# Designing a minibinder for a SpoVT-AbrB domain-containing protein

Target sequence: METYRVKIGAEGEISLPLELRNLFGLAPGDTLDLCVDSEGKVFVRTAERSVEPLSDFFEDLIIGDLHSAGFTGDELKNRLLEQKLKLSTVLDRMAEEGYRAHKNFQSVKWRAIQSIKSLESMKSSPTPYQVVVTTRGIHDLAVLQAAELKEIPAVLSQLEEDPLGFKRLKGPYYETYRVSFRCGHKEYRVVYTIFAPENLVVVLTIGKRKAIFEKLNGIA

Starting binder: GLSEKLLEFMEAFAELVVPRYVKELVEELKEEGNVEEEDIQEYADFDAFLFVQEFGEFLPKGVDKEEVYDAYYEIVFELLKEKLKKELSK

In silico complex, binder last:
């Protein structure tokens, strides 16, 4: 733990040390809160986002990792500062962006578009929509157990009849929808997109509830 | 299980982050007309996924990442349930 001493000026002002400003990503014009807890301890944080108390939770772990990697003395101090700045960056991004991982999904619809071009000659369908499954979705089907696979035809039939009857998948995934099914105590998702001019549903991935966002992140 | 220090971090971080985006979610959910538990579940699942992905290199070595996911998921799910209930009832 490093201590930063500051002197109160004639107008009651204090100057934040440069190292502290770098640790919290502070710039001129930013607002800070001086907070007092129930024990009388004073903390400093930004008015809207405060990462100050959060970065200390990892400090001992980072020092331990650096020691295990063989760093000591001044090199350890420099690398610790690097890691704390990196952590501060992650804290700020997570606090500011929340659910937005826009980079990974900009291309999902384009990949689906490529997969449907070979199907333009297959327009006649007795159902309102034709459902196709991407190569990734076929792989997802191949790893399901027999019990889960038994549920798939009914789910796909629902998509053939009314793919707009289900909700959008929450999060930053543009134009994706999900339909859910249970098998035993486990919840599953079928994630798809709709090409309305083609009356076409493209299944992007299928998996357990907890694995869906990891699977979608991997498509990008 | 997870250390008390890591659990305290997760609670503090969720308390910092969740309230800041809840107002955007309220706007989105009002446009859809209703809020289901599955919607809250999906926001919490995405937050838990992102927490493990982004903080993974800072987590204790050997920690069970599925346990971290589940713990953060539950923290966020309960916070969102509480916060959305208040905002949508206005």
């Amino acid at each position: 733990m490093e201590t930063y001493r500051v002197k109160i000026g004639a107008e009651g002002e204090i100057s934040l040390p440069l190292e502290l400003r770098n640790l919290f990503g502070l710039a001129p014009g930013d607002t800070l809160d001086l907070c007092v807890d129930s024990e009388g301890k004073v903390f400093v944080r930004t008015a809207e986002r405060s990462v100050e108390p959060l970065s200390d939770f990892f400090e001992d772990l980072i020092i331990g990792d650096l020691h295990s990697a063989g760093f000591t003395g001044d090199e350890l101090k420099n690398r610790l500062l690097e890691q704390k700045l990196k952590l501060s960056t992650v804290l700020d991004r997570m606090a500011e962006e929340g659910y937005r991982a826009h980079k990974n999904f900009q291309s999902v619809k384009w990949r689906a578009i490529q997969s449907i071009k070979s199907l333009e000659s297959m327009k006649s369908s007795p159902t309102p929509y034709q459902v196709v499954v991407t190569t990734r979705g076929i792989h997802d089907l191949a790893v399901l157990q027999a019990a889960e696979l038994k549920e798939i035809p009914a789910v796909l039939s629902q998509l053939e009849e009314d793919p707009l009857g289900f909700k959008r998948l929450k999060g930053p995934y543009y134009e994706t929808y999900r339909v859910s099914f249970r098998c035993g105590h486990k919840e599953y998702r079928v994630v798809y997109t709709i090409f309305a001019p083609e009356n076409l549903v493209v299944v992007l991935t299928i998996g357990k509830r907890k694995a869906i966002f990891e699977k979608l992140n991997g498509i990008a | 299980g997870l250390s008390e220090k890591l659990l305290e971090f997760m609670e503090a971080f969720a308390e910092l982050v969740v309230p800041r985006y809840v107002k955007e979610l309220v706007e989105e959910l009002k446009e859809e007309g209703n809020v289901e538990e599955e919607d809250i579940q999906e926001y919490a699942d995405f937050d838990a996924f992102l927490f493990v992905q982004e903080f993974g290199e800072f987590l204790p070595k050997g920690v069970d990442k599925e346990e971290v996911y589940d713990a953060y998921y539950e923290i966020v799910f309960e916070l969102l349930k509480e916060k959305l209930k208040k905002e949508l009832s206005k």

All structures and binding effects here are computed; none is measured.

## L29A/E42D/F46Y

Q: The starting binder is the first reference. Its L29 (helix 1) grazes target K170; in helix 2, E42 pairs with target R178 and R189, and F46 touches target A101, P172, Y173 and F213. Does L29A/E42D/F46Y tighten or loosen the modelled complex?

A: It tightens it greatly and becomes the reference. A29 makes no lasting contact, D42 keeps both salt bridges, and Y46 retains target P172 and F213. The shorter acid may fit this basic patch better, though no replacement is tested alone.

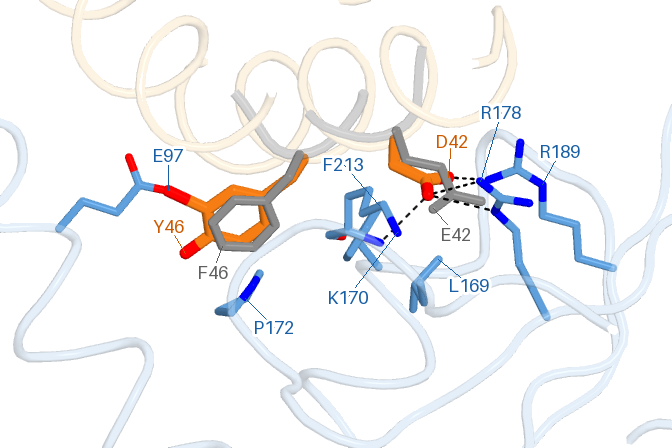
E42D/F46Y near target P172, R178 and R189, with old side chains gray, new ones orange and target residues blue. Each close-up shows one of several predicted models, with close polar atoms joined by dashes; the text follows the consensus of the predictions, so the two can differ.

## D42E/F55I/Y69K

Q: Binder D42 pairs with target R178 and R189, F55 (helix 2) covers target L87, V90, L91 and M94, and Y69 (helix 3) touches target K210. How does D42E/F55I/Y69K affect binding?

A: Predicted binding is severely impaired. E42 loses target R189, and I55 trades target L87 and V90 for target F58. These losses may outweigh K69's new salt bridge to target E214.

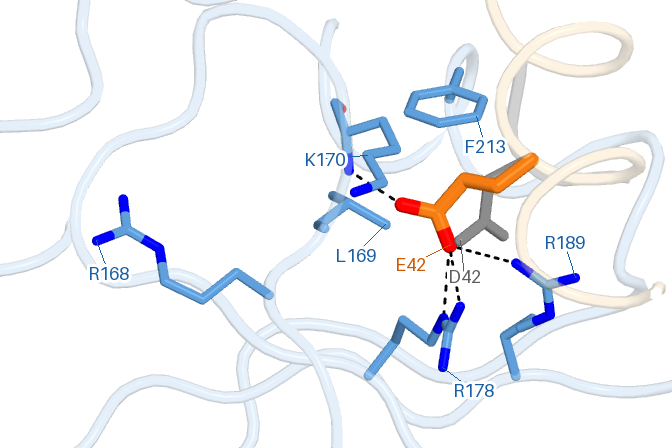
D42E beside target K170, R178 and R189.

## K5I/L6N/D39Q

Q: Binder K5 and L6 (helix 1) touch target F57, K5 pairs with target D60, and D39 (helix 2) pairs with target K167 and R178. Is K5I/L6N/D39Q preferable to the reference?

A: No, the reference is predicted to bind far better. The binder shifts, I5 and N6 disengage, and Q39 merely touches target K167. Lost charge pairing probably contributes.

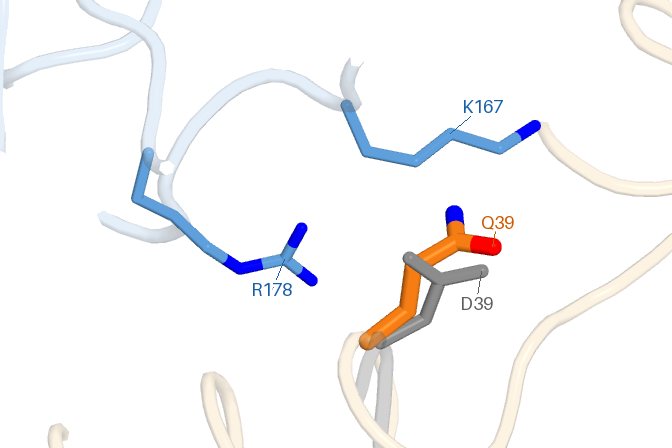
D39Q near target K167 and R178, with the old binder superimposed on the new pose.

## D70Y/Y73Q

Q: In binder helix 3, D70 pairs with target K210 and Y73 lies against target R209. Does D70Y/Y73Q tighten or loosen the modelled complex?

A: It loosens it greatly. Y70 hydrogen-bonds to target K210, while Q73 only brushes target R209. Both basic residues likely miss their former partners, an acid and a broad ring.

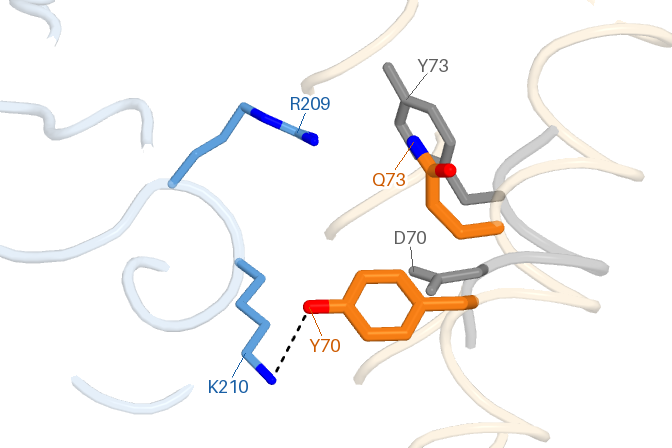
D70Y/Y73Q beside target R209 and K210.

## K5M/F13I/Y69Q

Q: Binder K5 meets target F57 and D60, F13 (helix 1) meets target M94, and Y69 meets target K210. What does K5M/F13I/Y69Q do to binding?

A: Predicted binding is essentially unchanged, so the reference stays. M5 touches target D60 and L61, I13 reaches target L54, and Q69 hydrogen-bonds to target K210's backbone. The new contacts may offset those lost.

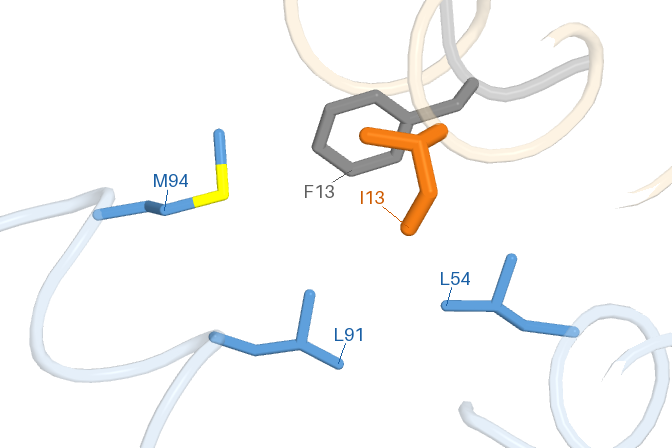
F13I among target L54, L91 and M94.

## E15D/Y69F

Q: Binder E15 (helix 1) has no stable target partner, and Y69 rests on target K210. Is E15D/Y69F preferable to the reference?

A: No; neither is predicted to bind better. D15 stays unengaged and F69 keeps the contact, suggesting that the tyrosine hydroxyl is dispensable.

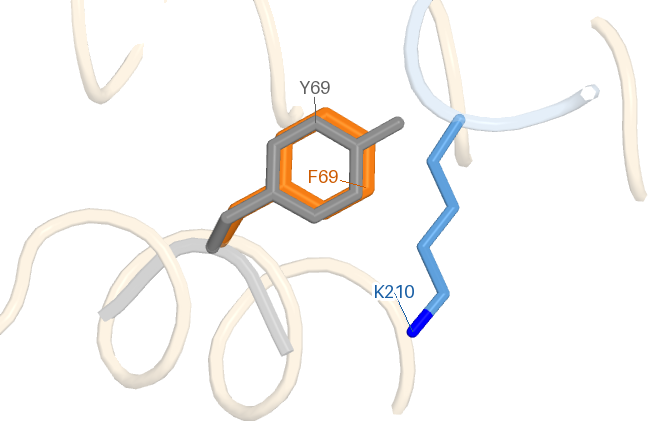
Y69F beside target K210.

## D39W/E54F

Q: In binder helix 2, D39 pairs with target K167 and R178, while E54 pairs with target R93 and touches M94. Does D39W/E54F tighten or loosen the modelled complex?

A: It loosens it sharply. W39 touches only target K170, and F54 spreads over target V90, R93, M94 and E97. All their salt bridges vanish, and the extra nonpolar surface apparently cannot compensate.

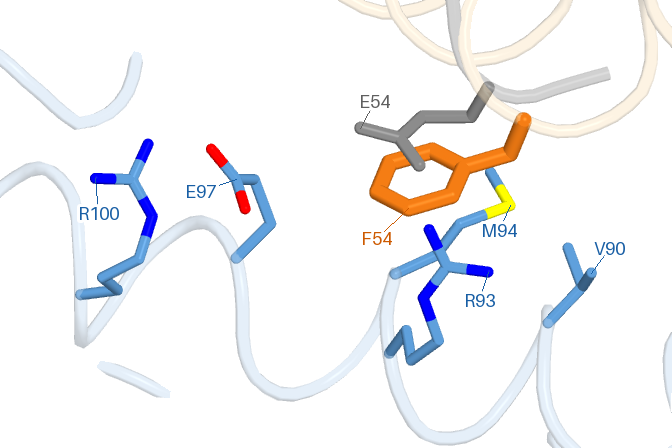
E54F near target V90, R93, M94 and E97.

## F13I/E38D/Y46N

Q: Binder F13 touches target M94, E38 (helix 2) engages target R178, S180 and R189, and Y46 touches target P172 and F213. How does F13I/E38D/Y46N affect binding?

A: Predicted binding is severely impaired. I13 makes only glancing contacts, D38 pairs with target K167 and R178 but loses S180 and R189, and N46 exchanges target P172 for Y173. Shorter reach at 38 and the missing ring at 46 are plausible causes.

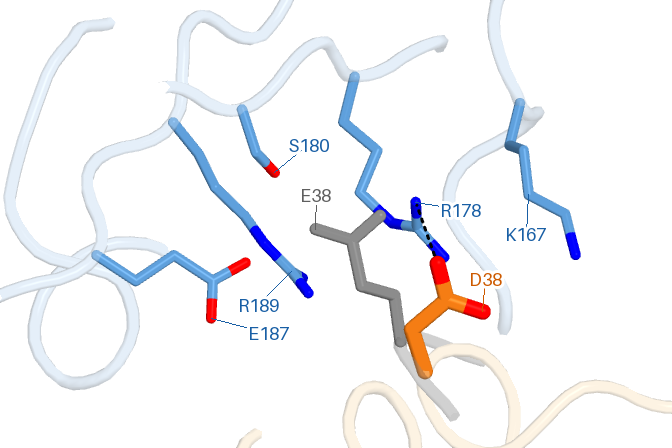
E38D among target K167, R178, S180 and R189.

## E36D/Q53S/F55L

Q: Binder E36 (loop) touches target K167, Q53 (helix 2) hydrogen-bonds to target N217, and F55 covers target L87, V90, L91 and M94. Is E36D/Q53S/F55L preferable to the reference?

A: No; they bind about equally in the model. D36 forms a salt bridge with target K167, perhaps balancing the loss of Q53's hydrogen bond and L55's retreat to target L91 and M94.

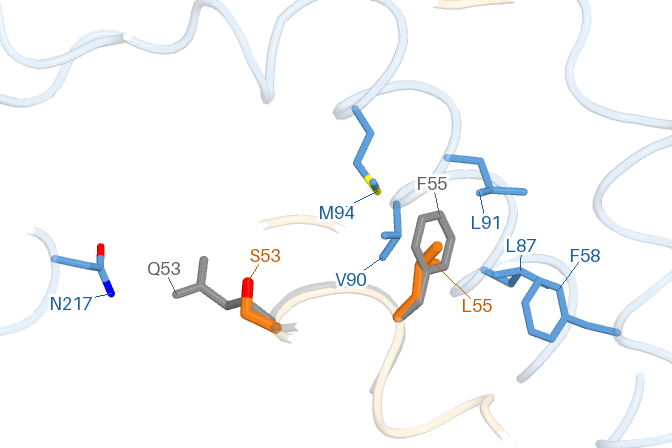
Q53S/F55L near target L91, M94 and N217.

## N34K/D42E/Y46F

Q: Binder N34 (loop) hydrogen-bonds to target K167, D42 pairs with target R178 and R189, and Y46 touches target P172 and F213. Does N34K/D42E/Y46F tighten or loosen the modelled complex?

A: It loosens it greatly. The binder's placement is too uncertain to assign contacts. K34 might repel target K167, but the variant also undoes two earlier replacements.

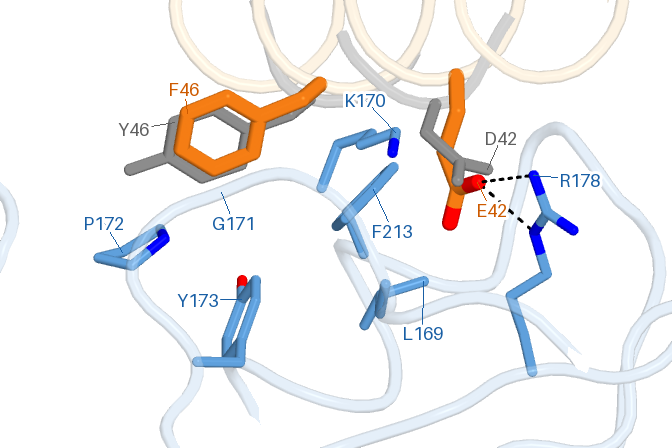
D42E/Y46F with target K170, P172, R178 and F213.

## E32D/D45N

Q: Binder E32 (helix 1) pairs with target K167 and K170, and D45 (helix 2) pairs with target R209 and touches F213. What does E32D/D45N do to binding?

A: Predicted binding falls steeply. D32 scarcely reaches target K167, and N45 holds target R209 through hydrogen bonds in place of a salt bridge. Length at 32, charge at 45, or both seem to matter.

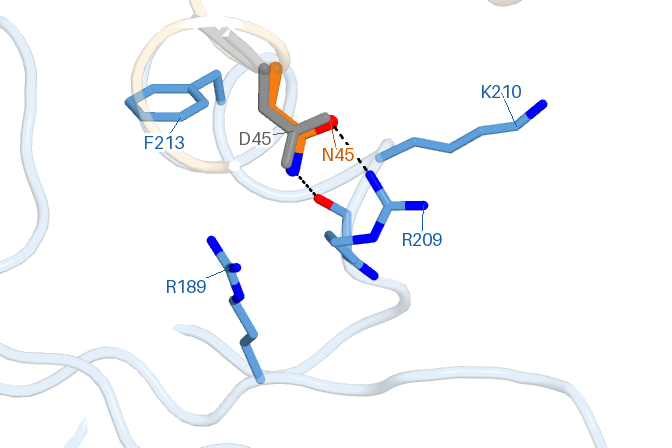
D45N beside target R209 and F213.

## L6I/E54L/Y69F

Q: Binder L6 touches target F57, E54 engages target R93 and M94, and Y69 touches target K210. Is L6I/E54L/Y69F preferable to the reference?

A: No; neither has a predicted advantage. I6 disengages, while L54 and F69 keep their neighbours. The salt bridge to target R93 seems expendable, making D39W the likelier culprit in D39W/E54F.

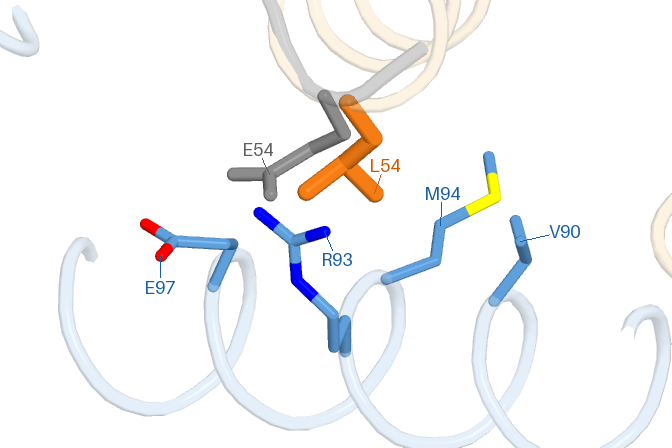
E54L near target R93 and M94, with the old binder superimposed on the new pose.

## F13L/L50R/E54A

Q: Binder F13, L50 (helix 2) and E54 all touch target M94, and E54 pairs with target R93. Does F13L/L50R/E54A tighten or loosen the modelled complex?

A: Neither; it is about unchanged. L13 and R50 still touch target M94, and A54 makes little contact. R50's new hydrogen bond to that methionine's backbone may offset any loss.

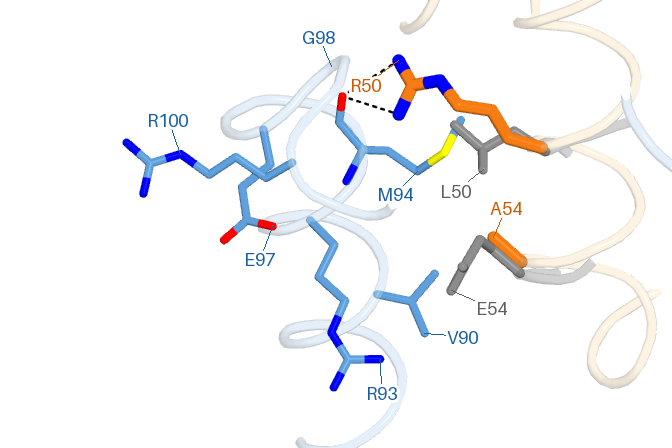
L50R/E54A near target V90, R93 and M94.

## D42E/F58Y

Q: Binder D42 pairs with target R178 and R189, and binder F58 (helix 2) sits against the target's F58, K86 and L87. How does D42E/F58Y affect binding?

A: Predicted binding is severely impaired. E42 again loses target R189, and Y58 keeps only target L87. Every variant restoring E42 fares badly, suggesting that the longer acid fits poorly.

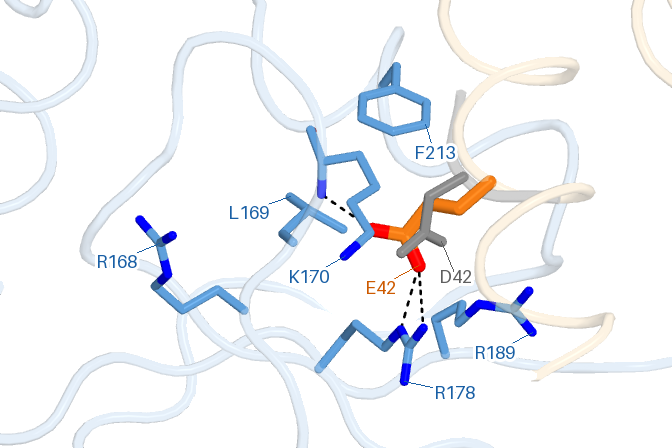
D42E among target L169, K170, R178 and R189.

## Y21H/D47H/F58Y

Q: Binder Y21 (helix 1) and D47 (helix 2) lack lasting target contacts, while binder F58 meets target F58, K86 and L87. Is Y21H/D47H/F58Y preferable to the reference?

A: No; predicted binding is similar. H21 skims target G98, H47 stays unengaged, and Y58 again keeps only target L87. Tolerance of F58Y here points to D42E as the previous variant's problem.

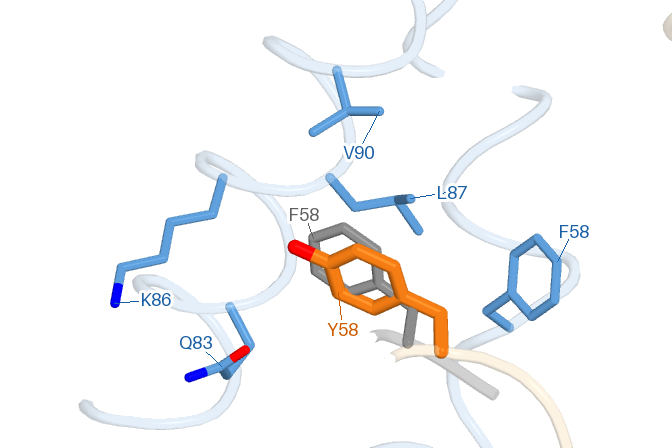
Binder F58Y beside target F58, K86 and L87.

## F13L/F55L

Q: Binder F13 touches target M94, and F55 covers target L87, V90, L91 and M94. Does F13L/F55L tighten or loosen the modelled complex?

A: It tightens it and becomes the reference. L13 keeps target M94, and L55 keeps target V90, L91 and M94. Binder R20 now touches target E96, and binder L59 meets target F58. The smaller leucines may let neighbours settle against the target. Each appears earlier in a neutral variant, so neither earns the credit alone.

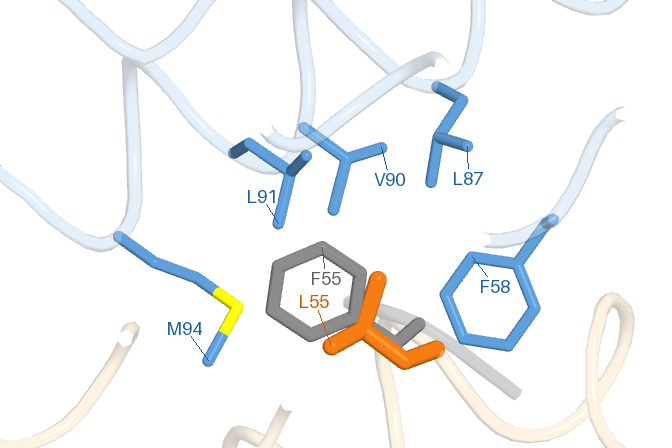
F55L among target F58, V90, L91 and M94.

## What this target wants

The best design carries F13L/L29A/E42D/F46Y/F55L and is predicted to bind far better than the start.

Final sequence: GLSEKLLEFMEALAELVVPRYVKELVEEAKEEGNVEEEDIQDYADYDAFLFVQELGEFLPKGVDKEEVYDAYYEIVFELLKEKLKKELSK

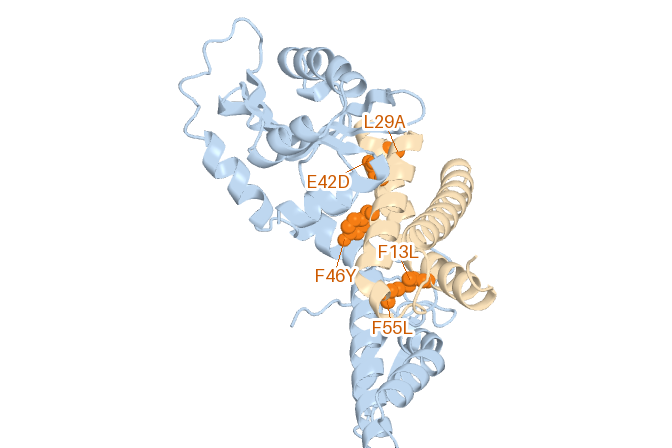
The final complex, with the target pale blue, the binder pale orange and replaced side chains as orange spheres.

The predictions favor acids facing the target's basic patch of K167, K170, R178 and R189, with length apparently important: glutamate at binder positions 32 and 38, aspartate at 39 and 42. They also favor keeping binder D45 and D70 opposite target R209 and K210, and the rings of Y46 against target P172 and F213 and of Y73 against target R209.

On the target's nonpolar helical surface, they favor leucines together at binder 13 and 55, beside the retained F9 and F58. Binder positions 54 and 69 tolerate several side chains without predicted gain.

The changes to avoid are lengthening binder D42, shortening E32 or E38, and neutralizing D39, D45 or D70. Each is tested only alongside other replacements, so these cautions remain inferences.